A phenylalanine on a β-strand of a phage tail protein, the target here, marks a site made of short stretches of strand, rich in small residues, and a long loop bearing several charges.

The target sequence is: MTRTKASQVTKDLIERLGEIRPDNGYLTDIKRVYGPTERVNDTDPKPYLLVRPANDSRTGAAKTQAGRVRLFEIEARFGKSNGEEELDEIHVDVLRALGFGHEAEDRKFPGLIEDEDQAIQEFAAEGRNYHSTTITIGVFYVETYN

The starting design, a helical minibinder of 71 residues, is: SEEEVKKFAKMSKEEKRKRVDELIARGKKAIKEGRFDAEVMEQLLEFAKVENFSYLHDLHRELIKLQKANN

Every structure and binding outcome described here comes from computation, not experiment. In the starting model, that phenylalanine, target F140, meets binder residues F36, M41, L45 and I64. Each mutant is compared with the parent, meaning the best design so far, and all swaps are in the binder.

The mutant with N to S at position 71 is predicted to grip the target about as tightly as the parent. N71, the binder's last residue, rests on target T59 and hydrogen-bonds to its backbone, whereas serine only grazes it. That bond appears to contribute little, and the parent is retained.

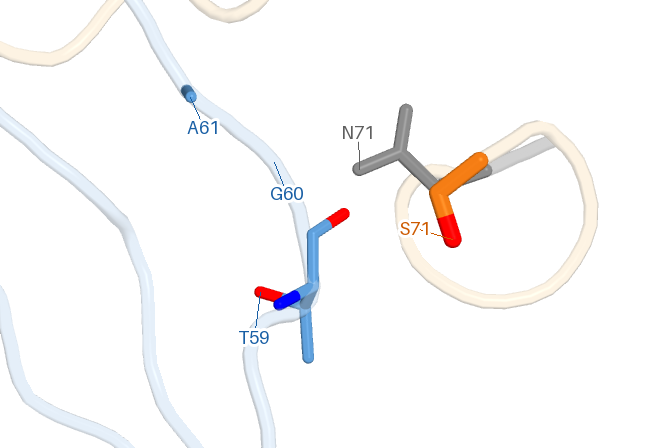
N to S at position 71 beside target T59, G60 and A61, with the old side chain gray, the new one orange and target residues blue. Here and below, any dashes link polar atoms that lie close in one sampled model; only those that persist from model to model count as bonds in the text.

The variant with F to Y at position 36 performs worse than the parent in the prediction. From a binder loop, F36 lies against target G60, A61, A66, G67 and F140. With tyrosine the binder sits differently and the ring merely brushes A61, suggesting that this patch cannot accommodate the added hydroxyl.

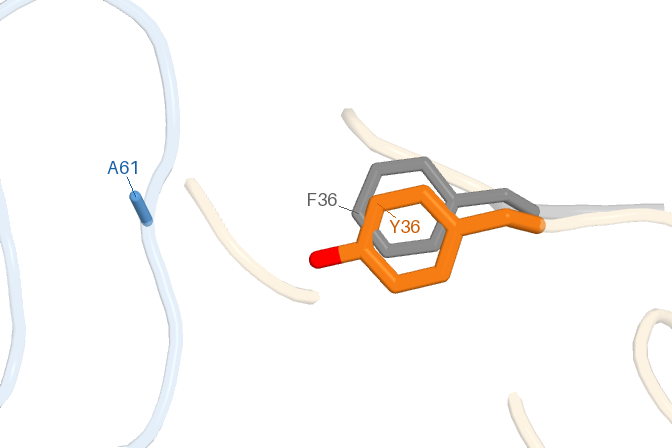
F to Y at position 36 near target A61, with the old binder laid onto the new pose.

When F to V at position 36 is modeled, the complex is destabilized. The binder again shifts, and valine finds no lasting contact. A short, branched side chain probably cannot cover the backbone exposed at the target's glycines as a flat ring does.

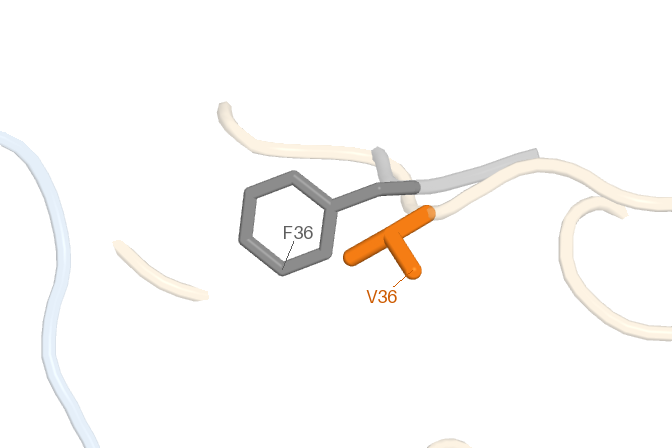
F to V at position 36, with the old binder laid onto the new pose and no target residue near enough to draw.

With M to V at position 41, the binder is expected to hold the target far less firmly. M41, in helix 3, packs against target F140, but the mutant cannot be placed reliably. Valine may be too short to reach the ring.

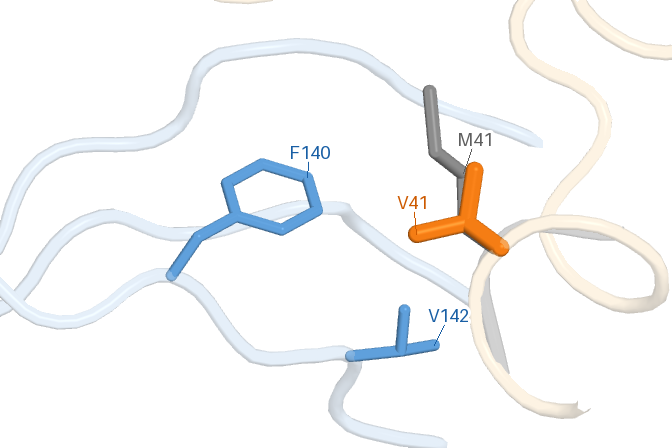
M to V at position 41, with target F140 and V142.

The form with M to I at position 41 is predicted to grip far less tightly, again without a well-defined binding mode. Isoleucine is hydrophobic and about as large as methionine, so those properties do not suffice. Like valine it branches near the backbone, and contact with target F140 may require methionine's longer, more flexible chain.

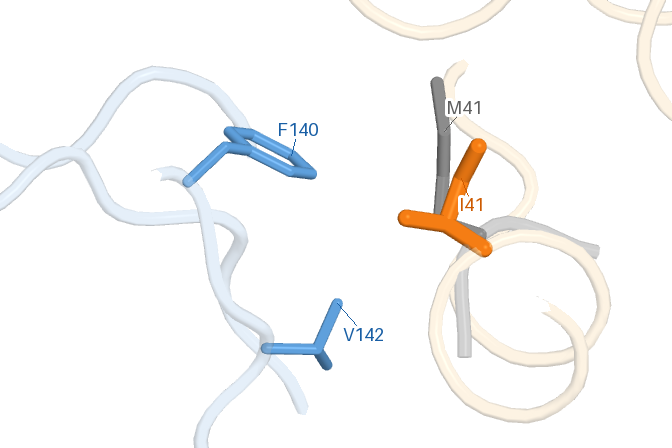
M to I at position 41, with target F140 and V142.

Against the target, the variant with K to M at position 68 is computed to perform far better than the parent. K68, in helix 4, leans on target T59; methionine keeps that contact and adds V69. An uncharged chain plausibly suits these methyl-bearing residues better than one ending in a charge. Although binder N52 loses touch with target D106, this mutant becomes the parent.

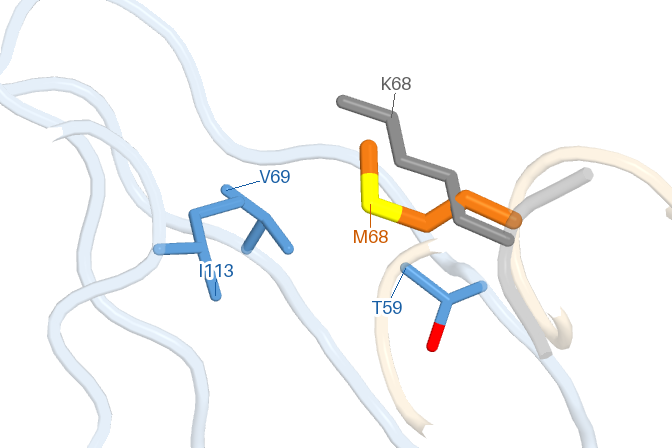
K to M at position 68, with target T59, V69 and I113.

When E to Y at position 42 is modeled, the complex is greatly destabilized. E42, in helix 3, forms a salt bridge with target K5 and lies against V142. Tyrosine removes the charge and adds bulk, either of which could explain why no dependable arrangement emerges.

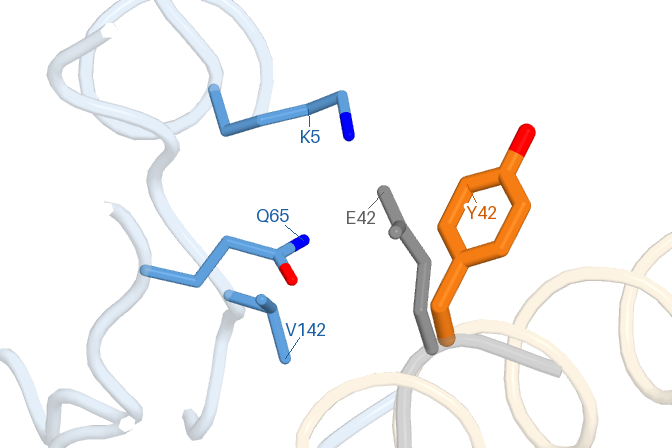
E to Y at position 42, laid onto the parent's pose beside target K5, Q65 and V142.

With F to W at position 36, L to R at 45, A to L at 48 and F to Y at 53, the binder is predicted to hold far less firmly. In the parent, F36 covers its strand patch, L45 meets target F140 and Y141, A48 meets target P110, and F53 has no stable partner. The mutant's placement is uncertain. A larger ring at 36 or a buried charge at 45 could be responsible, but the swaps cannot be separated.

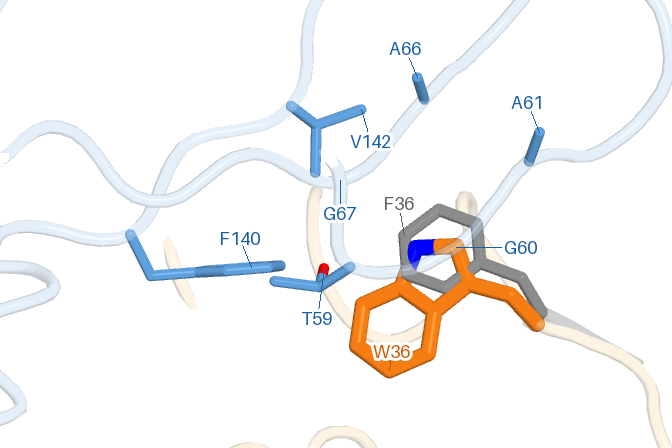
F to W at position 36, laid onto the parent's pose near target G60, A61, A66, G67 and F140.

The form carrying F to L at position 36, K to W at 49, V to R at 50 and Q to L at 67 is expected to grip far less tightly. Besides removing the ring at 36, it alters the residues that touch target P110 (binder K49) and T59 (binder Q67), while V50 has no regular contact to lose. No convincing complex results, and no single swap can be blamed.

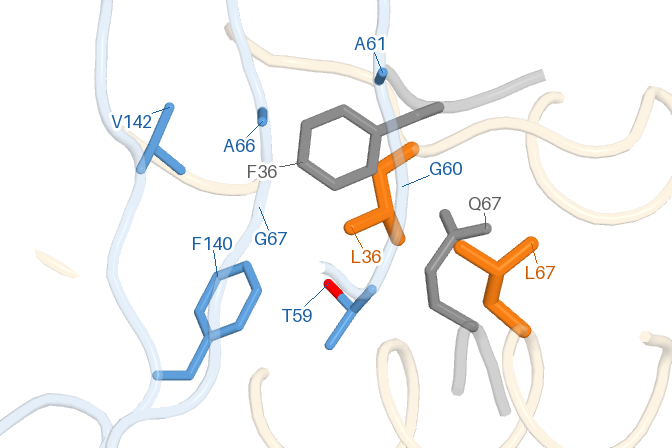
F to L at position 36 and Q to L at 67, laid onto the parent's pose near target T59, G60, A61 and F140.

The variant with L to W at position 45, F to Y at 53, H to V at 57 and I to Y at 64 performs far worse than the parent in the prediction. Binder L45 and I64 both contact target F140, with I64 also reaching I113, and binder H57 rests on target K108. Larger aromatics may crowd F140, though the mutant's position is too uncertain to show this.

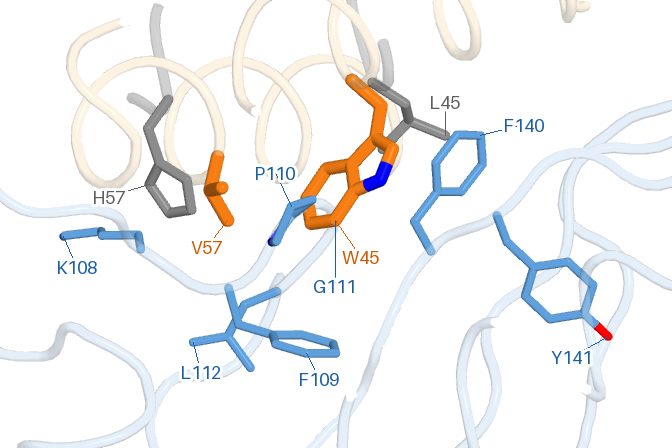
L to W at position 45 and H to V at 57, laid onto the parent's pose near target K108, P110, F140 and Y141.

Modeling S to F at position 54 destabilizes the complex. The serine, in helix 4, only skims target H102 and E103, and phenylalanine likewise skims E103 and K108. These faint contacts do not explain the loss.

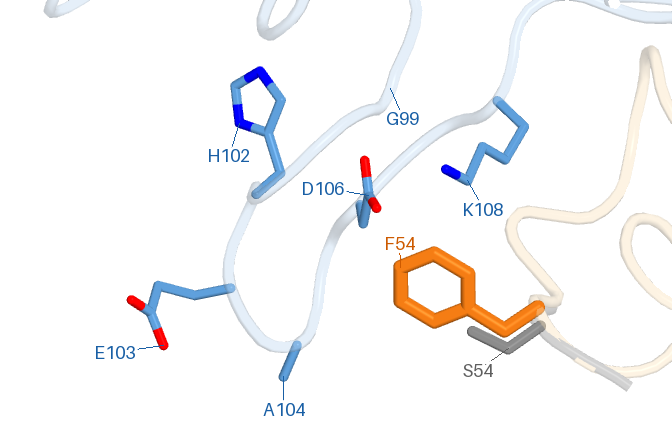
S to F at position 54, with target H102, E103 and K108.

With F to V at position 36, now alongside M68, the binder is predicted to hold far less firmly. The ring's packing against the target strands gives way to no clear docking at all, so the gain at position 68 does not appear to make F36 dispensable.

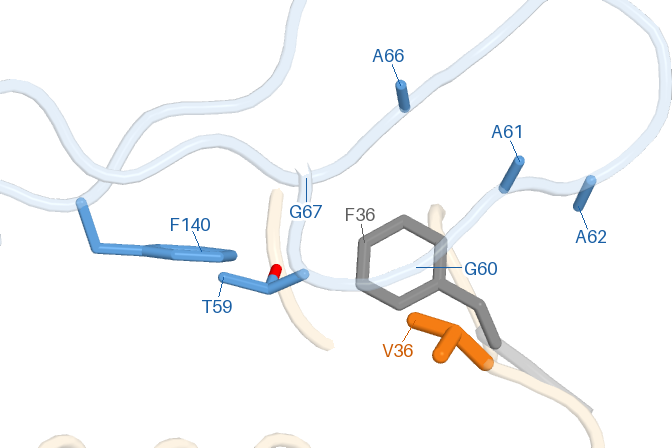
F to V at position 36, laid onto the parent's pose near target G60, A61, A66, G67 and F140.

The form with E to D at position 42 is computed to grip less tightly. Aspartate preserves both the salt bridge to target K5 and the contact with V142. Elsewhere, binder K13 gains a salt bridge to target E105, while binder R61 and I64 lose target I113. The shorter acid may keep its partner at the cost of helix 4 packing.

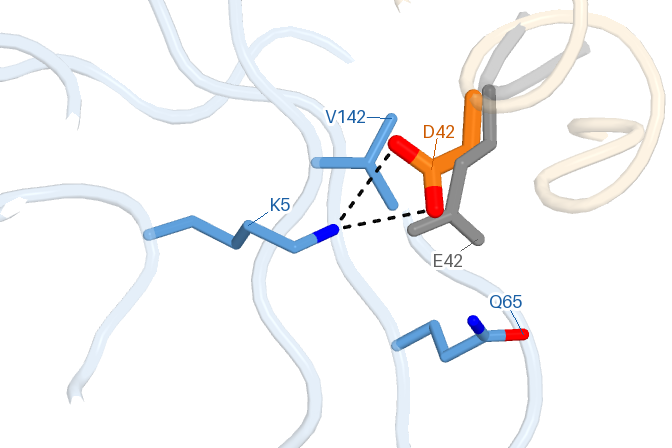
E to D at position 42, with target K5, Q65 and V142.

Against the target, the variant with A to Q at position 48, E to S at 51, F to Q at 53 and L to K at 59 is predicted to outperform the parent. Q48 still packs against target P110 and adds a hydrogen bond to the backbone of G111. Binder S51 lightly touches target D106, Q53 grazes target E105 and D106, and binder K59 makes no persistent contact. Hydrogen bonds involving backbone also appear between binder N52 and target D106 and between binder H57 and target L112, although M68 loses target V69.

Better hydrogen bonding along the target loop, and removal of an acid near its acidic residues, are plausible causes, but the credit belongs to the group. All four swaps pass into the new parent.

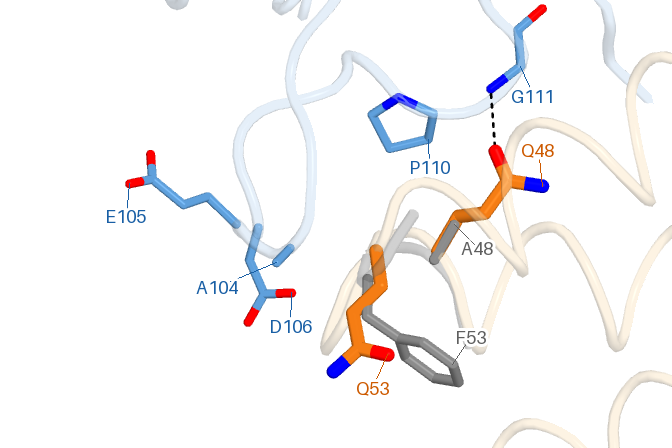
A to Q at position 48 and F to Q at 53, with target E105, D106, P110 and G111.

When E to R at position 42 is modeled, the complex is severely destabilized and has no settled geometry. The parent's glutamate pairs with target K5, hydrogen-bonds to Q65 and touches V142. Arginine would bring a bulkier, positive group beside K5, probably turning attraction into repulsion.

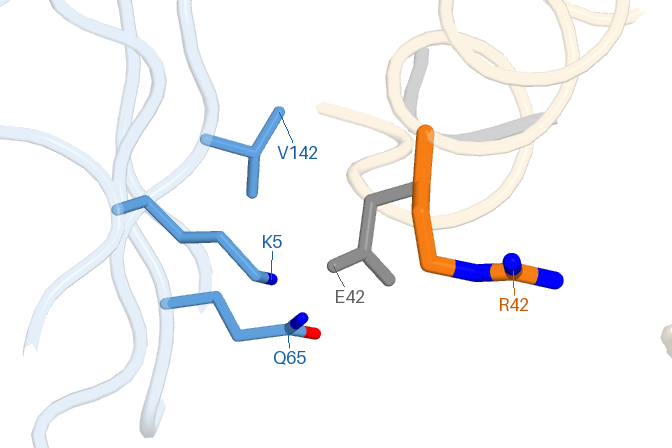
E to R at position 42, laid onto the parent's pose beside target K5, Q65 and V142.

With F to Y at position 36 in this parent, the binder is expected to hold far less firmly. It docks differently, with tyrosine against target A62 and K63 instead of the patch that phenylalanine covers. Once more, the hydroxyl seems incompatible with the original seat.

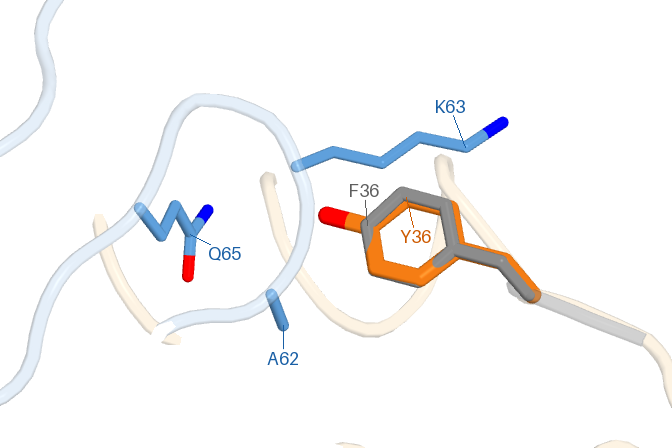
F to Y at position 36 near target A62, K63 and Q65, with the old binder laid onto the new pose.

The form with Q to A at position 48, S to E at 51, K to L at 59 and M to K at 68 is predicted to grip less tightly. These reversions leave only Q53 from the accepted swaps. A48 and K68 still meet target P110 and T59, respectively, but the hydrogen bonds to target D106, G111 and L112 vanish, and binder K49 leaves P110. Q53 alone evidently does not sustain that network.

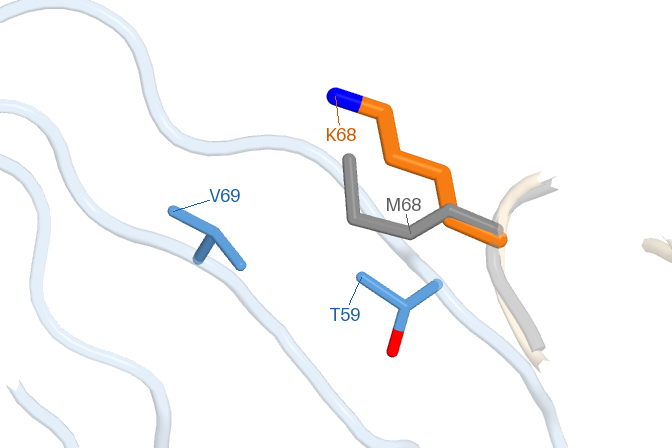
M to K at position 68, with target T59 and V69.

The variant with R to K at position 35, L to I at 45, S to T at 51 and M to K at 68 is computed to perform worse than the parent. Position 35 remains without a steady partner, I45 keeps target F140 and Y141, and K68 keeps target T59. T51 brushes target R107 instead of D106, and binder N52 loses its backbone bond to D106. The earlier single swap makes lysine at 68 a suspect, although it is not isolated here.

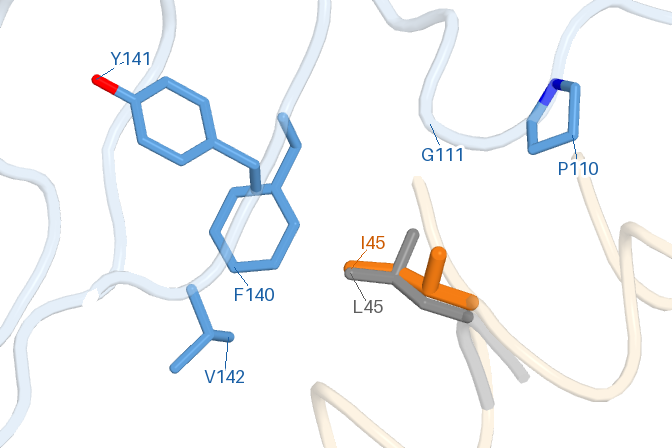
L to I at position 45, with target P110, F140 and Y141.

When F to Y at position 36, E to Q at 42, Q to S at 53 and I to V at 64 are modeled together, the complex is strongly destabilized, leaving no trustworthy placement. Tyrosine at 36 is already very costly alone. Losing the charge facing target K5 and shortening the side chain against target I113 and F140 may add to that, but the share of each swap is unknown.

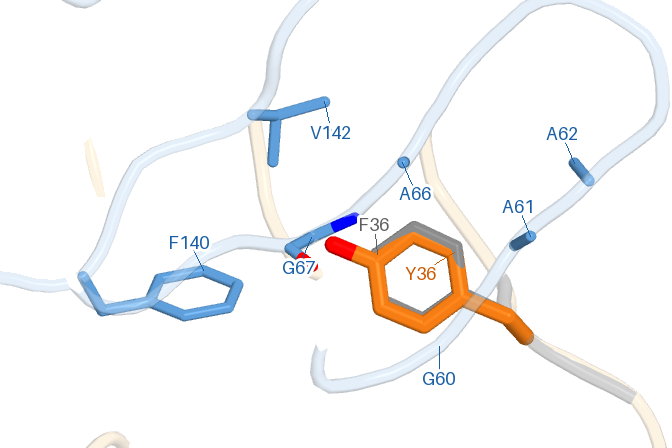
F to Y at position 36, laid onto the parent's pose near target G60, A61, A66, G67 and F140.

The best design overall combines K to M at position 68 with A to Q at 48, E to S at 51, F to Q at 53 and L to K at 59. Its interface is modeled with confidence, and it is predicted to bind far better than the starting design.

Its sequence is: SEEEVKKFAKMSKEEKRKRVDELIARGKKAIKEGRFDAEVMEQLLEFQKVSNQSYLHDKHRELIKLQMANN

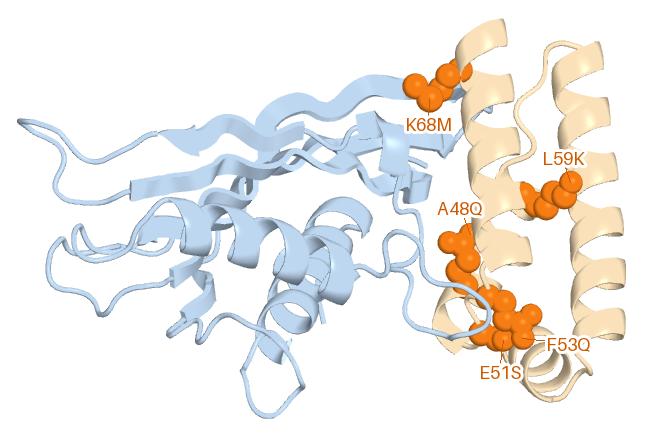
The whole final complex, with the target pale blue, the binder pale orange and side chains that differ from the start as orange spheres.

The predictions favor a binder that surrounds target F140 with closely fitted nonpolar side chains: phenylalanine at 36, flexible methionine at 41, and the aliphatic L45 and I64, although these last two are varied only in combinations. Position 42 is best served by an acid of glutamate's length facing target K5, and position 68 by methionine rather than lysine against target T59. Along the target loop, the models prefer polar residues that support hydrogen bonds involving backbone, with Q48, S51, Q53 and K59 favored as a set alongside the binder's existing N52 and H57. They disfavor a hydroxyl or a small side chain at 36, β-branching at 41, a shortened, aromatic or positive replacement at 42, and phenylalanine at 54.